# Nanobody recognition of a NrdH-redoxin surface

A tyrosine in a short Gly-Ile-Tyr-Gly-Thr-Pro loop is the most distinctive residue of this binding site. It belongs to the NrdH-redoxin of Lentibacillus, a small redox protein that supplies electrons to ribonucleotide reductase; the sequence used may be one domain of it. The binder is a nanobody, whose three variable loops (CDR1, CDR2 and CDR3) are examined here. Every structure and every effect on binding is computed, read from a prediction model's judgment of the interface, and nothing is measured.

Target sequence: MSDQEVIVYTSENSEQCQSLLGKLNQWDIDYKQRNVTENREYLNELQEEGIYGTPATFVNKKVVLGNQVNKIKHALGMMDNYQSYSSFSK

Starting nanobody: QVQLVESGGGLVQAGGSLRLSCAASRSFSSIDLVGWYRQAPGKQRELVADIFSGGITNYADSVKGRFTIARDNAKNTAYLQMNSLKPEDTAVYYCNALRLGSVWEELWGQGTQVTVSS

Predicted starting complex, target first:
Amino acid sequence: MSDQEVIVYTSENSEQCQSLLGKLNQWDIDYKQRNVTENREYLNELQEEGIYGTPATFVNKKVVLGNQVNKIKHALGMMDNYQSYSSFSK
Amino acid sequence: QVQLVESGGGLVQAGGSLRLSCAASRSFSSIDLVGWYRQAPGKQRELVADIFSGGITNYADSVKGRFTIARDNAKNTAYLQMNSLKPEDTAVYYCNALRLGSVWEELWGQGTQVTVSS
């Protein structure tokens, strides 16, 4: 069981979804894709959360809407520019 | 403003058939999912059937084998063929269309009454 799970809900033929997945792959982020375009259960899961758009990325319990790779990386603790400022303060 | 207009409802005897139509005022080519929900008095609105732009269909268990959904993108119309109707199918049937973009756009029709007499 991974302590961090990334699930990306996508729509088929969405350029924003394709762009996001490409960026996640470029950063070597493991994720599971849930395509809502021909899967009623995945669509229902988003609607139950009050989400009416794709891409929608869940990092554990946090949701990131849209093509916001930096917010996803921040939620995973992977942003190099967010590492501790202790390297500067000393 | 985009509108969905349902037609084909009415009164029918149990065991009979009706065909509902849902016509959109704008092109279906941008609509990813179209279908019907129904609401009977005192009950929550429930999905009856829908059809994705690629042709995949979904049906409520209560209507499987009796109802068939289809879409004609050239006519901007979806159809629900309802066979072997039962009194429990009595409800207002609402057409629903959904565009699955970055922000989903959802359209509802005004509803058409279907009444199945025993």
């Amino acid at each position: 069981m991974s302590d961090q799970e990334v699930i990306v809900y996508t729509s088929e033929n969405s350029e924003q979804c394709q762009s996001l997945l490409g960026k996640l792959n470029q950063w070597d982020i493991d994720y599971k894709q849930r395509n809502v375009t021909e899967n009623r259960e995945y669509l229902n899961e988003l609607q139950e959360e009050g989400i009416y758009g794709t891409p929608a990325t869940f990092v554990n319990k946090k949701v990131v809407l849209g093509n916001q790779v930096n917010k996803i990386k921040h939620a995973l603790g992977m942003m190099d520019n967010y590492q501790s400022y202790s390297s500067f303060s000393k | 403003q985009v509108q969905l207009v349902e037609s084909g409802g009415g009164l029918v005897q149990a065991g009979g058939s009706l065909r509902l139509s849902c016509a959109a005022s704008r092109s279906f080519s941008s609509i990813d999912l179209v279908g019907w929900y129904r609401q009977a008095p005192g009950k929550q609105r429930e999905l009856v059937a829908d059809i994705f732009s690629g042709g995949i269909t979904n049906y409520a268990d209560s209507v499987k084998g009796r109802f068939t959904i289809a879409r004609d993108n050239a006519k901007n119309t979806a159809y629900l063929q309802m066979n072997s109707l039962k009194p429990e199918d009595t409800a207002v049937y609402y057409c629903n269309a959904l565009r699955l973009g970055s922000v989903w756009e959802e359209l509802w029709g005004q509803g058409t009454q279907v009444t199945v007499s025993s």

Residues are numbered sequentially along each chain. The tyrosine is Tyr52 of the target. Around it lie greasy Leu43 and Leu46, acidic Glu12 and Glu38, and basic Arg40. Each mutant is compared with the template, the best design so far.

## CDR2 and CDR3 near Tyr52 and the acidic residues

The first mutant combines G54R in CDR2 with L98M in CDR3. The model finds no trustworthy placement for the starting design, so the old contacts of Gly54 and Leu98 cannot be read. With G54R and L98M, the binder is expected to bind more tightly, and this mutant becomes the template. Arg54 now rests against the target's Glu12 and forms salt bridges with Glu12 and Glu38, while Met98 just reaches Gln47. Opposite charges probably account for part of the gain.

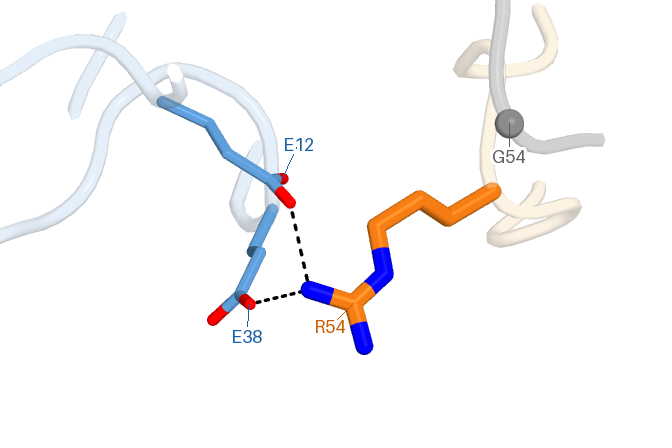
Close-up of G54R, with the old side chain in gray, the new one in orange and the target's Glu12 and Glu38 in blue. Here and below, any dashes link polar atoms that lie close in one sampled model; the text follows the consensus of the predictions, so the two can differ.

The next mutant carries D32H and L33Y in CDR1 and W104L in CDR3. In the template, Asp32 lies against the target's Thr37, and Leu33 lightly meets Arg40 and Leu43. Trp104 covers a broad patch from Val36 through Leu43, Leu46 and Gln47 to Tyr52, Gly53 and Thr54, with a backbone-backbone hydrogen bond to Tyr52. Honestly, the D32H, L33Y, W104L mutant looks like a large step backward in the predictions, and the template stays. No reliable pose remains to show new contacts. Leucine lacks tryptophan's broad aromatic face, which may contribute, but the three swaps are not separated.

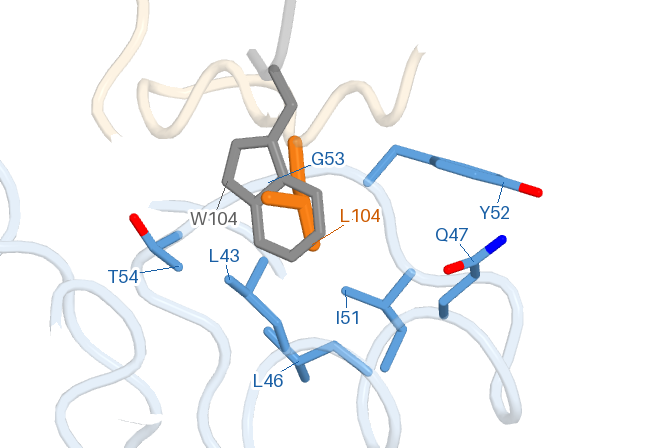
Close-up of W104L, with the target's Leu43, Leu46, Gln47, Ile51, Tyr52, Gly53 and Thr54.

Here S53A, L100A and W104F are examined. Ser53, in CDR2, has no steady target contact. Leu100, in CDR3, lies against Val36 and Thr37 and makes a backbone hydrogen bond to Ser11; Trp104 is as described above. Binding to the target is predicted to be enhanced by the three swaps, which enter the template. Phe104 keeps the backbone bond to Tyr52 and covers Leu43, Tyr52, Gly53 and Thr54. Ala100 keeps only its bond to Ser11, and Met98 gains Leu43. Two hydrogen bonds disappear, from Tyr37 to Arg40 and from Ser102 to Thr54. Phenylalanine may suit the site by staying aromatic with less bulk.

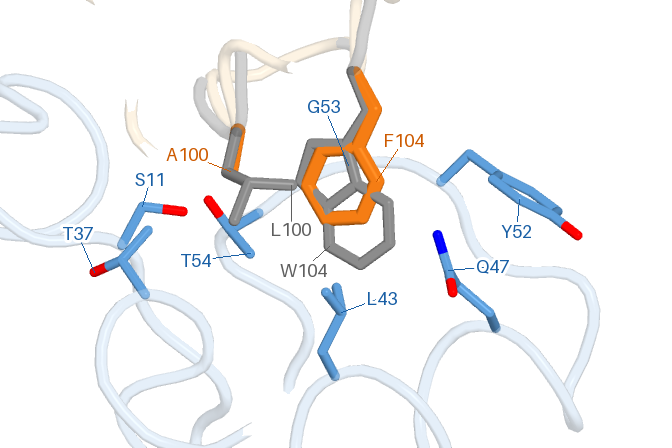
Close-up of W104F and L100A, with the target's Ser11, Thr37, Leu43, Gln47, Tyr52, Gly53 and Thr54.

## CDR1 and CDR3 beside Gly53

F28I in CDR1 is paired with V103S in CDR3. Phe28 has no steady contact, and Val103 only grazes the target's Tyr52 and Gly53. When F28I and V103S are applied, contact with the target should weaken greatly, so neither is carried forward. The model loses its grip on the pose, and contacts this slight do not explain so large a loss.

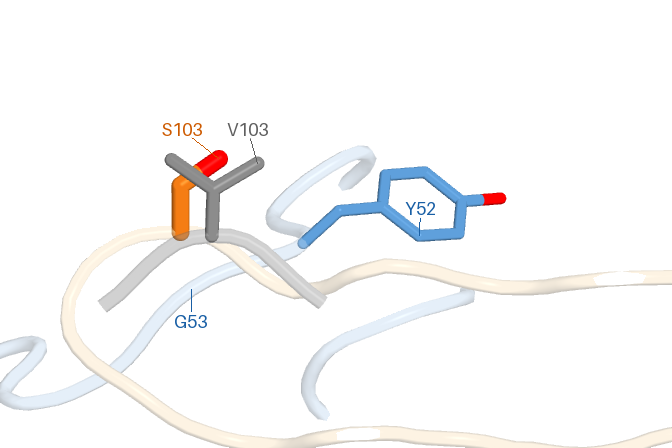
Close-up of V103S, with the target's Tyr52 and Gly53.

The following mutant joins F52M in CDR2 to R99G and S102Y in CDR3. Phe52 lies along Thr37, Glu38, Asn39 and Arg40 of the target; Arg99 has no steady contact; Ser102 skims Gln16, Tyr52, Gly53 and Thr54. With F52M, R99G and S102Y, the binder is expected to bind more tightly, and all three join the template. The whole pose shifts. Met52 still covers Glu38, Asn39 and Arg40, Gly99 gains backbone-backbone bonds with Tyr52 and Thr54, and Tyr102 touches only Gln16, lightly. Asp32 now hydrogen-bonds to Ser11 and Thr37 and rests on Val36, while Ile56, Asn58 and Ala100 each lose a contact. Glycine, having no side chain, may let the backbones come together.

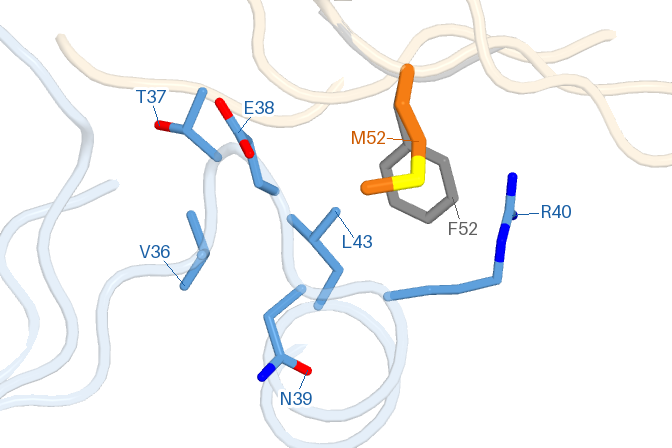
Close-up of F52M, with the old binder laid onto the new pose and the target's Val36, Thr37, Glu38, Asn39, Arg40 and Leu43.

Three CDR3 swaps come next: G99Q, Y102G and F104Y. Gly99 and Tyr102 have the contacts just given. In the shifted pose, Phe104 keeps its backbone bond to Tyr52 and lies against Gly53, Thr54, Leu65 and Gly66. Honestly, the G99Q, Y102G, F104Y mutant looks like a large step backward by prediction, and the template is unchanged. No dependable contacts can be read. A side chain at position 99 may crowd the backbone pairing, though the other swaps could also contribute.

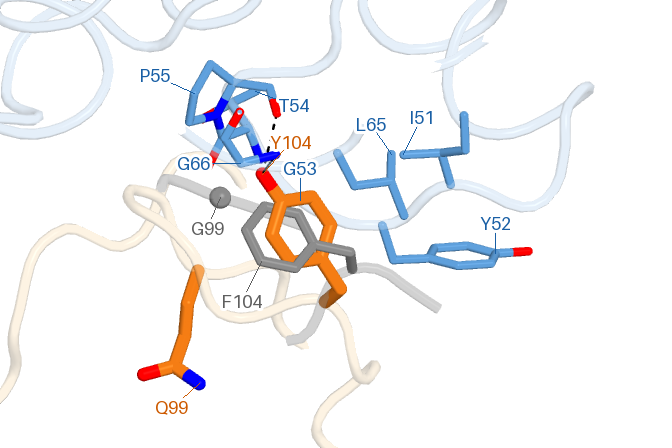
Close-up of F104Y and G99Q, with the target's Ile51, Tyr52, Gly53, Thr54, Pro55, Leu65 and Gly66.

## CDR1 and CDR2 toward Arg40 and Glu38

Here F28Y and D50T are examined. Phe28 now brushes the target's Tyr52 and Gly53, and Asp50, in CDR2, forms a salt bridge with Arg40. Binding to the target is predicted to be strongly diminished by the pair, and the template stays. The modelled complex is no longer trustworthy. Threonine has no charge to offer Arg40, a likely part of the cost.

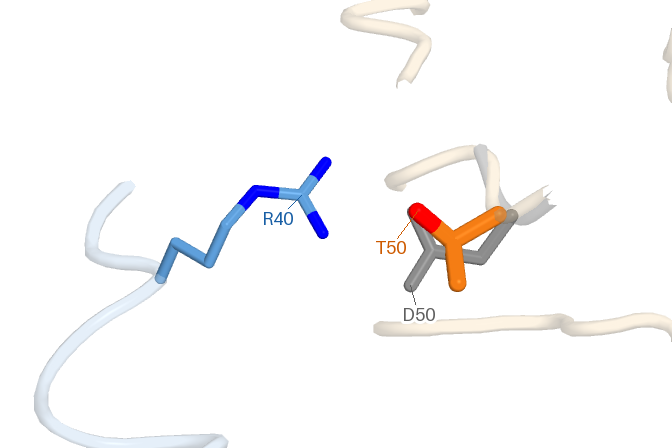
Close-up of D50T, with the variant laid onto the earlier design's pose and the target's Arg40.

F28L is combined with two CDR2 swaps, R54S and T57L. Phe28 is as before, Arg54 lies against Glu38 in a salt bridge, and Thr57 lightly meets Arg40. When F28L, R54S and T57L are applied, contact with the target should weaken greatly, and none is kept. This time the contacts remain readable. Leu28 touches nothing steadily, Ser54 only skims Thr37 and Glu38, Leu57 matches Thr57, and Asn58 gains Arg40. Loss of the charge pair with Glu38 is the plainest change and a probable contributor.

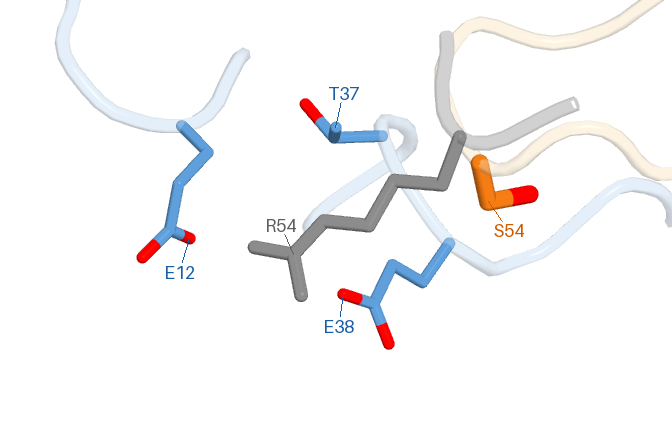
Close-up of R54S, with the target's Glu12, Thr37 and Glu38.

The next mutant holds F28I and L33I in CDR1 and G99L in CDR3. Leu33 rests against the target's Leu43; Phe28 and Gly99 are unchanged from above. With F28I, L33I and G99L, the binder is expected to bind far less tightly, so the template stands. Its placement cannot be trusted. Leucine at 99 again puts bulk where glycine has none, which may disturb the backbone bonds.

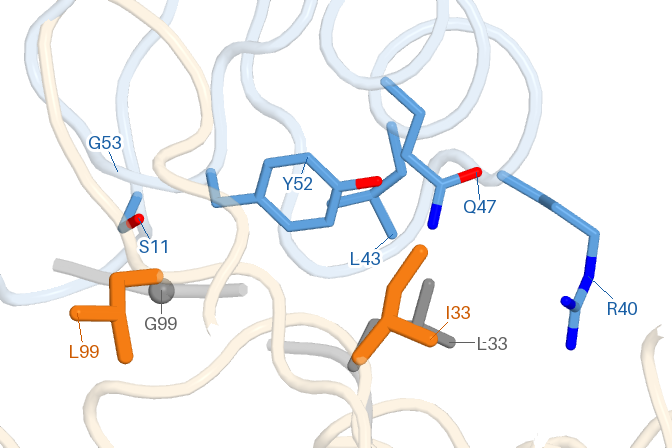
Close-up of L33I and G99L, with the variant laid onto the earlier design's pose and the target's Ser11, Arg40, Leu43, Gln47, Tyr52 and Gly53.

## From Arg40 to Gln16

D50E is tested with Y102K. Asp50 pairs with the target's Arg40, and Tyr102 lightly touches Gln16. Honestly, the D50E, Y102K mutant looks like a large step backward in the model, and neither swap is carried forward. There is no reliable pose to compare. Glutamate keeps the negative charge but is longer, so charge alone may not be enough at position 50.

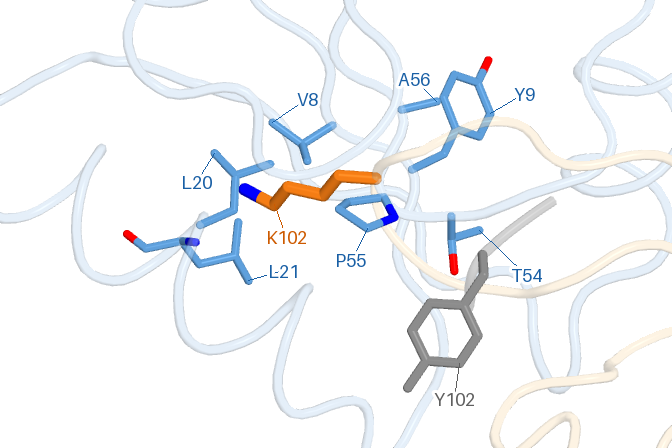
Close-up of Y102K, with the variant laid onto the earlier design's pose and the target's Val8, Tyr9, Leu20, Leu21, Thr54, Pro55 and Ala56.

Here F28E, A100T and Y102N are examined. Phe28 brushes Tyr52 and Gly53, Ala100 makes slight contact with Ser11, Ser14 and Thr54, and Tyr102 meets Gln16. Binding to the target is predicted to be strongly diminished by the set, and the template is retained. The new contacts are unreadable, and the old ones are too slight to explain the size of the drop.

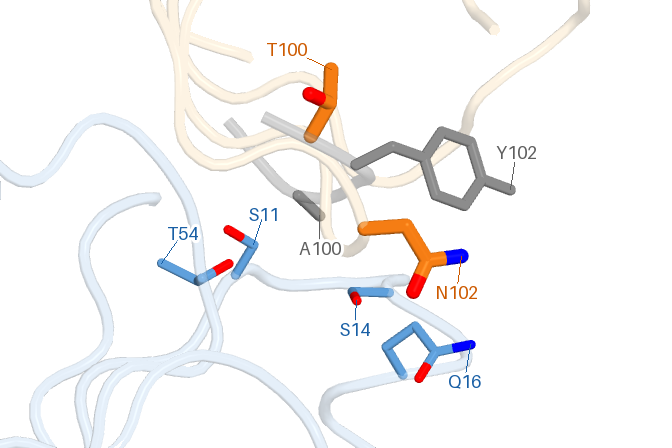
Close-up of Y102N and A100T, with the target's Ser11, Ser14, Gln16 and Thr54.

## The Leu43, Glu38 and Tyr52 contacts

L33K, R54Y and F104L alter all three loops. Leu33 rests on Leu43, Arg54 pairs with Glu38, and Phe104 spans Gly53, Thr54, Leu65 and Gly66 beside its backbone bond to Tyr52. When L33K, R54Y and F104L are applied, contact with the target should weaken greatly, and the template does not change. The model offers no firm pose. Lysine places a charge against greasy Leu43, one plausible cause among three.

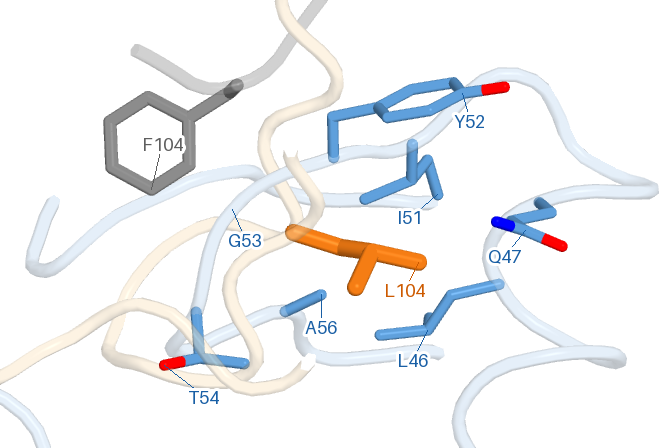
Close-up of F104L, with the variant laid onto the earlier design's pose and the target's Leu46, Gln47, Ile51, Tyr52, Gly53, Thr54 and Ala56.

M52N in CDR2 is joined by G101A and Y102F in CDR3. Met52 covers Glu38, Asn39 and Arg40, Gly101 has a backbone-backbone bond with Thr54, and Tyr102 touches Gln16. With M52N, G101A and Y102F, the binder is expected to bind far less tightly, and the template stays. No contacts survive with any confidence. Asparagine is shorter and more polar than methionine, so it may cover this patch less well.

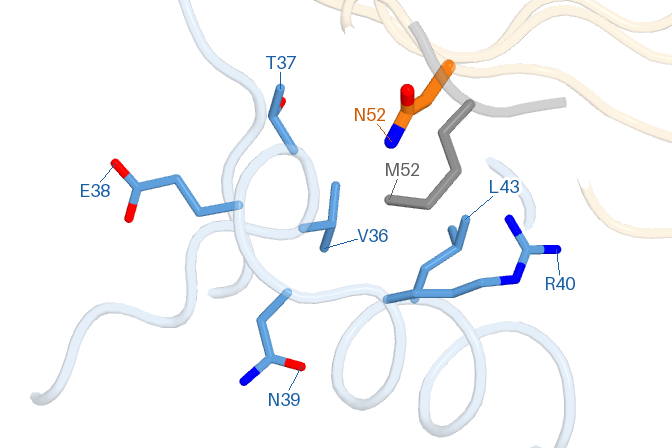
Close-up of M52N, with the target's Val36, Thr37, Glu38, Asn39, Arg40 and Leu43.

The next set is L33N, F104W and E105L. Leu33 and Phe104 have the contacts described above, and Glu105, in CDR3, grazes Gly50 and Tyr52. Honestly, the L33N, F104W, E105L mutant looks like a large step backward by prediction, so nothing is carried forward. The pose is again unreliable. Polar asparagine is a poor match for Leu43, and that may contribute.

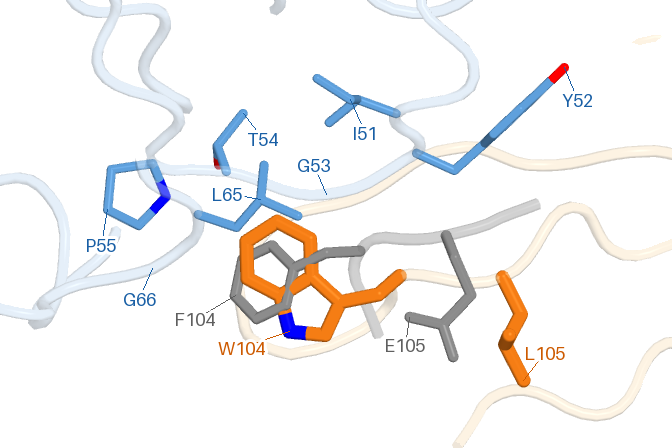
Close-up of F104W and E105L, with the target's Ile51, Tyr52, Gly53, Thr54, Pro55, Leu65 and Gly66.

Here D50S, G101M and F104L are examined. They replace the salt bridge partner of Arg40, the glycine bonded to Thr54 through its backbone, and the aromatic ring beside Gly53. Binding to the target is predicted to be strongly diminished by the trio, and the template holds. No pose can be relied on. Serine cannot supply the charge that Arg40 meets in the template, a likely but unisolated factor.

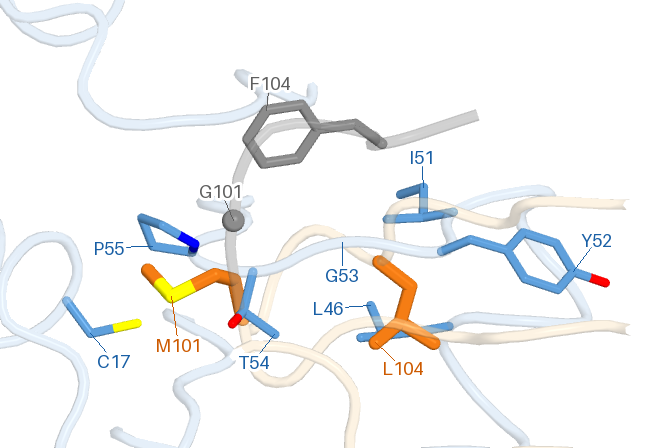
Close-up of F104L and G101M, with the variant laid onto the earlier design's pose and the target's Cys17, Leu46, Ile51, Tyr52, Gly53, Thr54 and Pro55.

## Positions 56, 98 and 103

I56K in CDR2 is combined with M98I and V103H in CDR3. Ile56 lightly touches Arg40, Met98 nestles among Leu43, Leu46, Gln47 and Tyr52, and Val103 skims Tyr52 and Gly53. When I56K, M98I and V103H are applied, contact with the target should weaken, and the template stays. Lys56 and Ile98 keep the contacts of their predecessors, and His103 reaches Leu65. Tyr37 gains a hydrogen bond to Gln47, and Ala53 and Arg54 gain backbone bonds to Glu38. However, Arg54 loses its salt bridge with Glu38, and Phe104 loses both its backbone bond to Tyr52 and its contact with Thr54. These losses probably outweigh the gains.

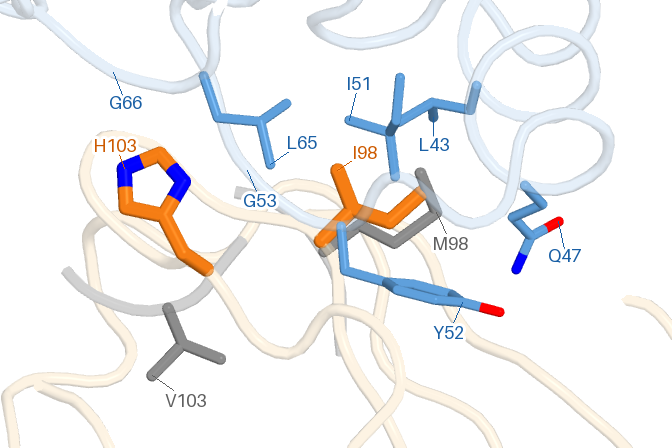
Close-up of M98I and V103H, with the target's Leu43, Gln47, Ile51, Tyr52, Gly53, Leu65 and Gly66.

## The overall best design

The best design is the template completed by F52M, R99G and S102Y, which also carries G54R, L98M, S53A, L100A and W104F. It is predicted to bind far better than the starting nanobody, with moderate confidence in its interface.

Final nanobody: QVQLVESGGGLVQAGGSLRLSCAASRSFSSIDLVGWYRQAPGKQRELVADIMARGITNYADSVKGRFTIARDNAKNTAYLQMNSLKPEDTAVYYCNAMGAGYVFEELWGQGTQVTVSS

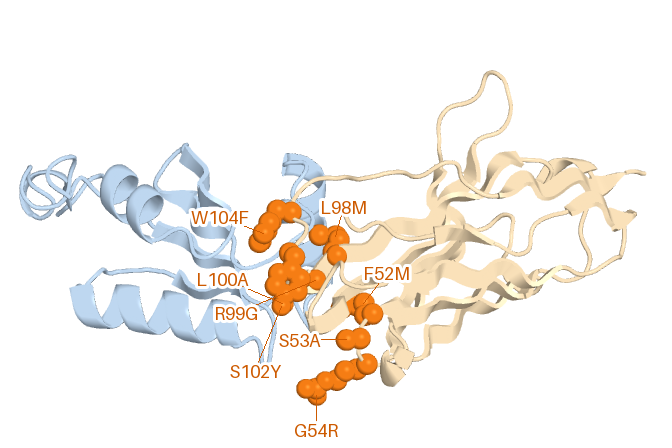
The whole final complex, with the target in pale blue, the binder in pale orange and the side chains that differ from the start as orange spheres.

## What this target wants from a binder

The predictions favor an aromatic residue at position 104, beside Tyr52 and Gly53. Phenylalanine is the choice in the best design; leucine, tyrosine and a return to tryptophan all appear in weaker mutants. Glycines at 99 and 101 suit the backbone bonds to Tyr52 and Thr54, and side chains there are best avoided. Met98 and Leu33 supply greasy contact around Leu43, where polar or charged replacements for Leu33 look risky.

Charge matters on the other side. Arg54 answers Glu38, and Asp50 answers Arg40; even glutamate at 50 occurs in a much weaker mutant. Met52 covers the neighboring surface, and Asp32 hydrogen-bonds to Ser11 and Thr37. Asn96 and Glu106 also contact Tyr52 but are never varied.

Positions 28 and 102 call for caution: every change to Phe28 or Tyr102 falls in a much weaker mutant, yet their contacts are too slight to say why. No swap is tested alone, so each preference is a working guide, not an isolated effect.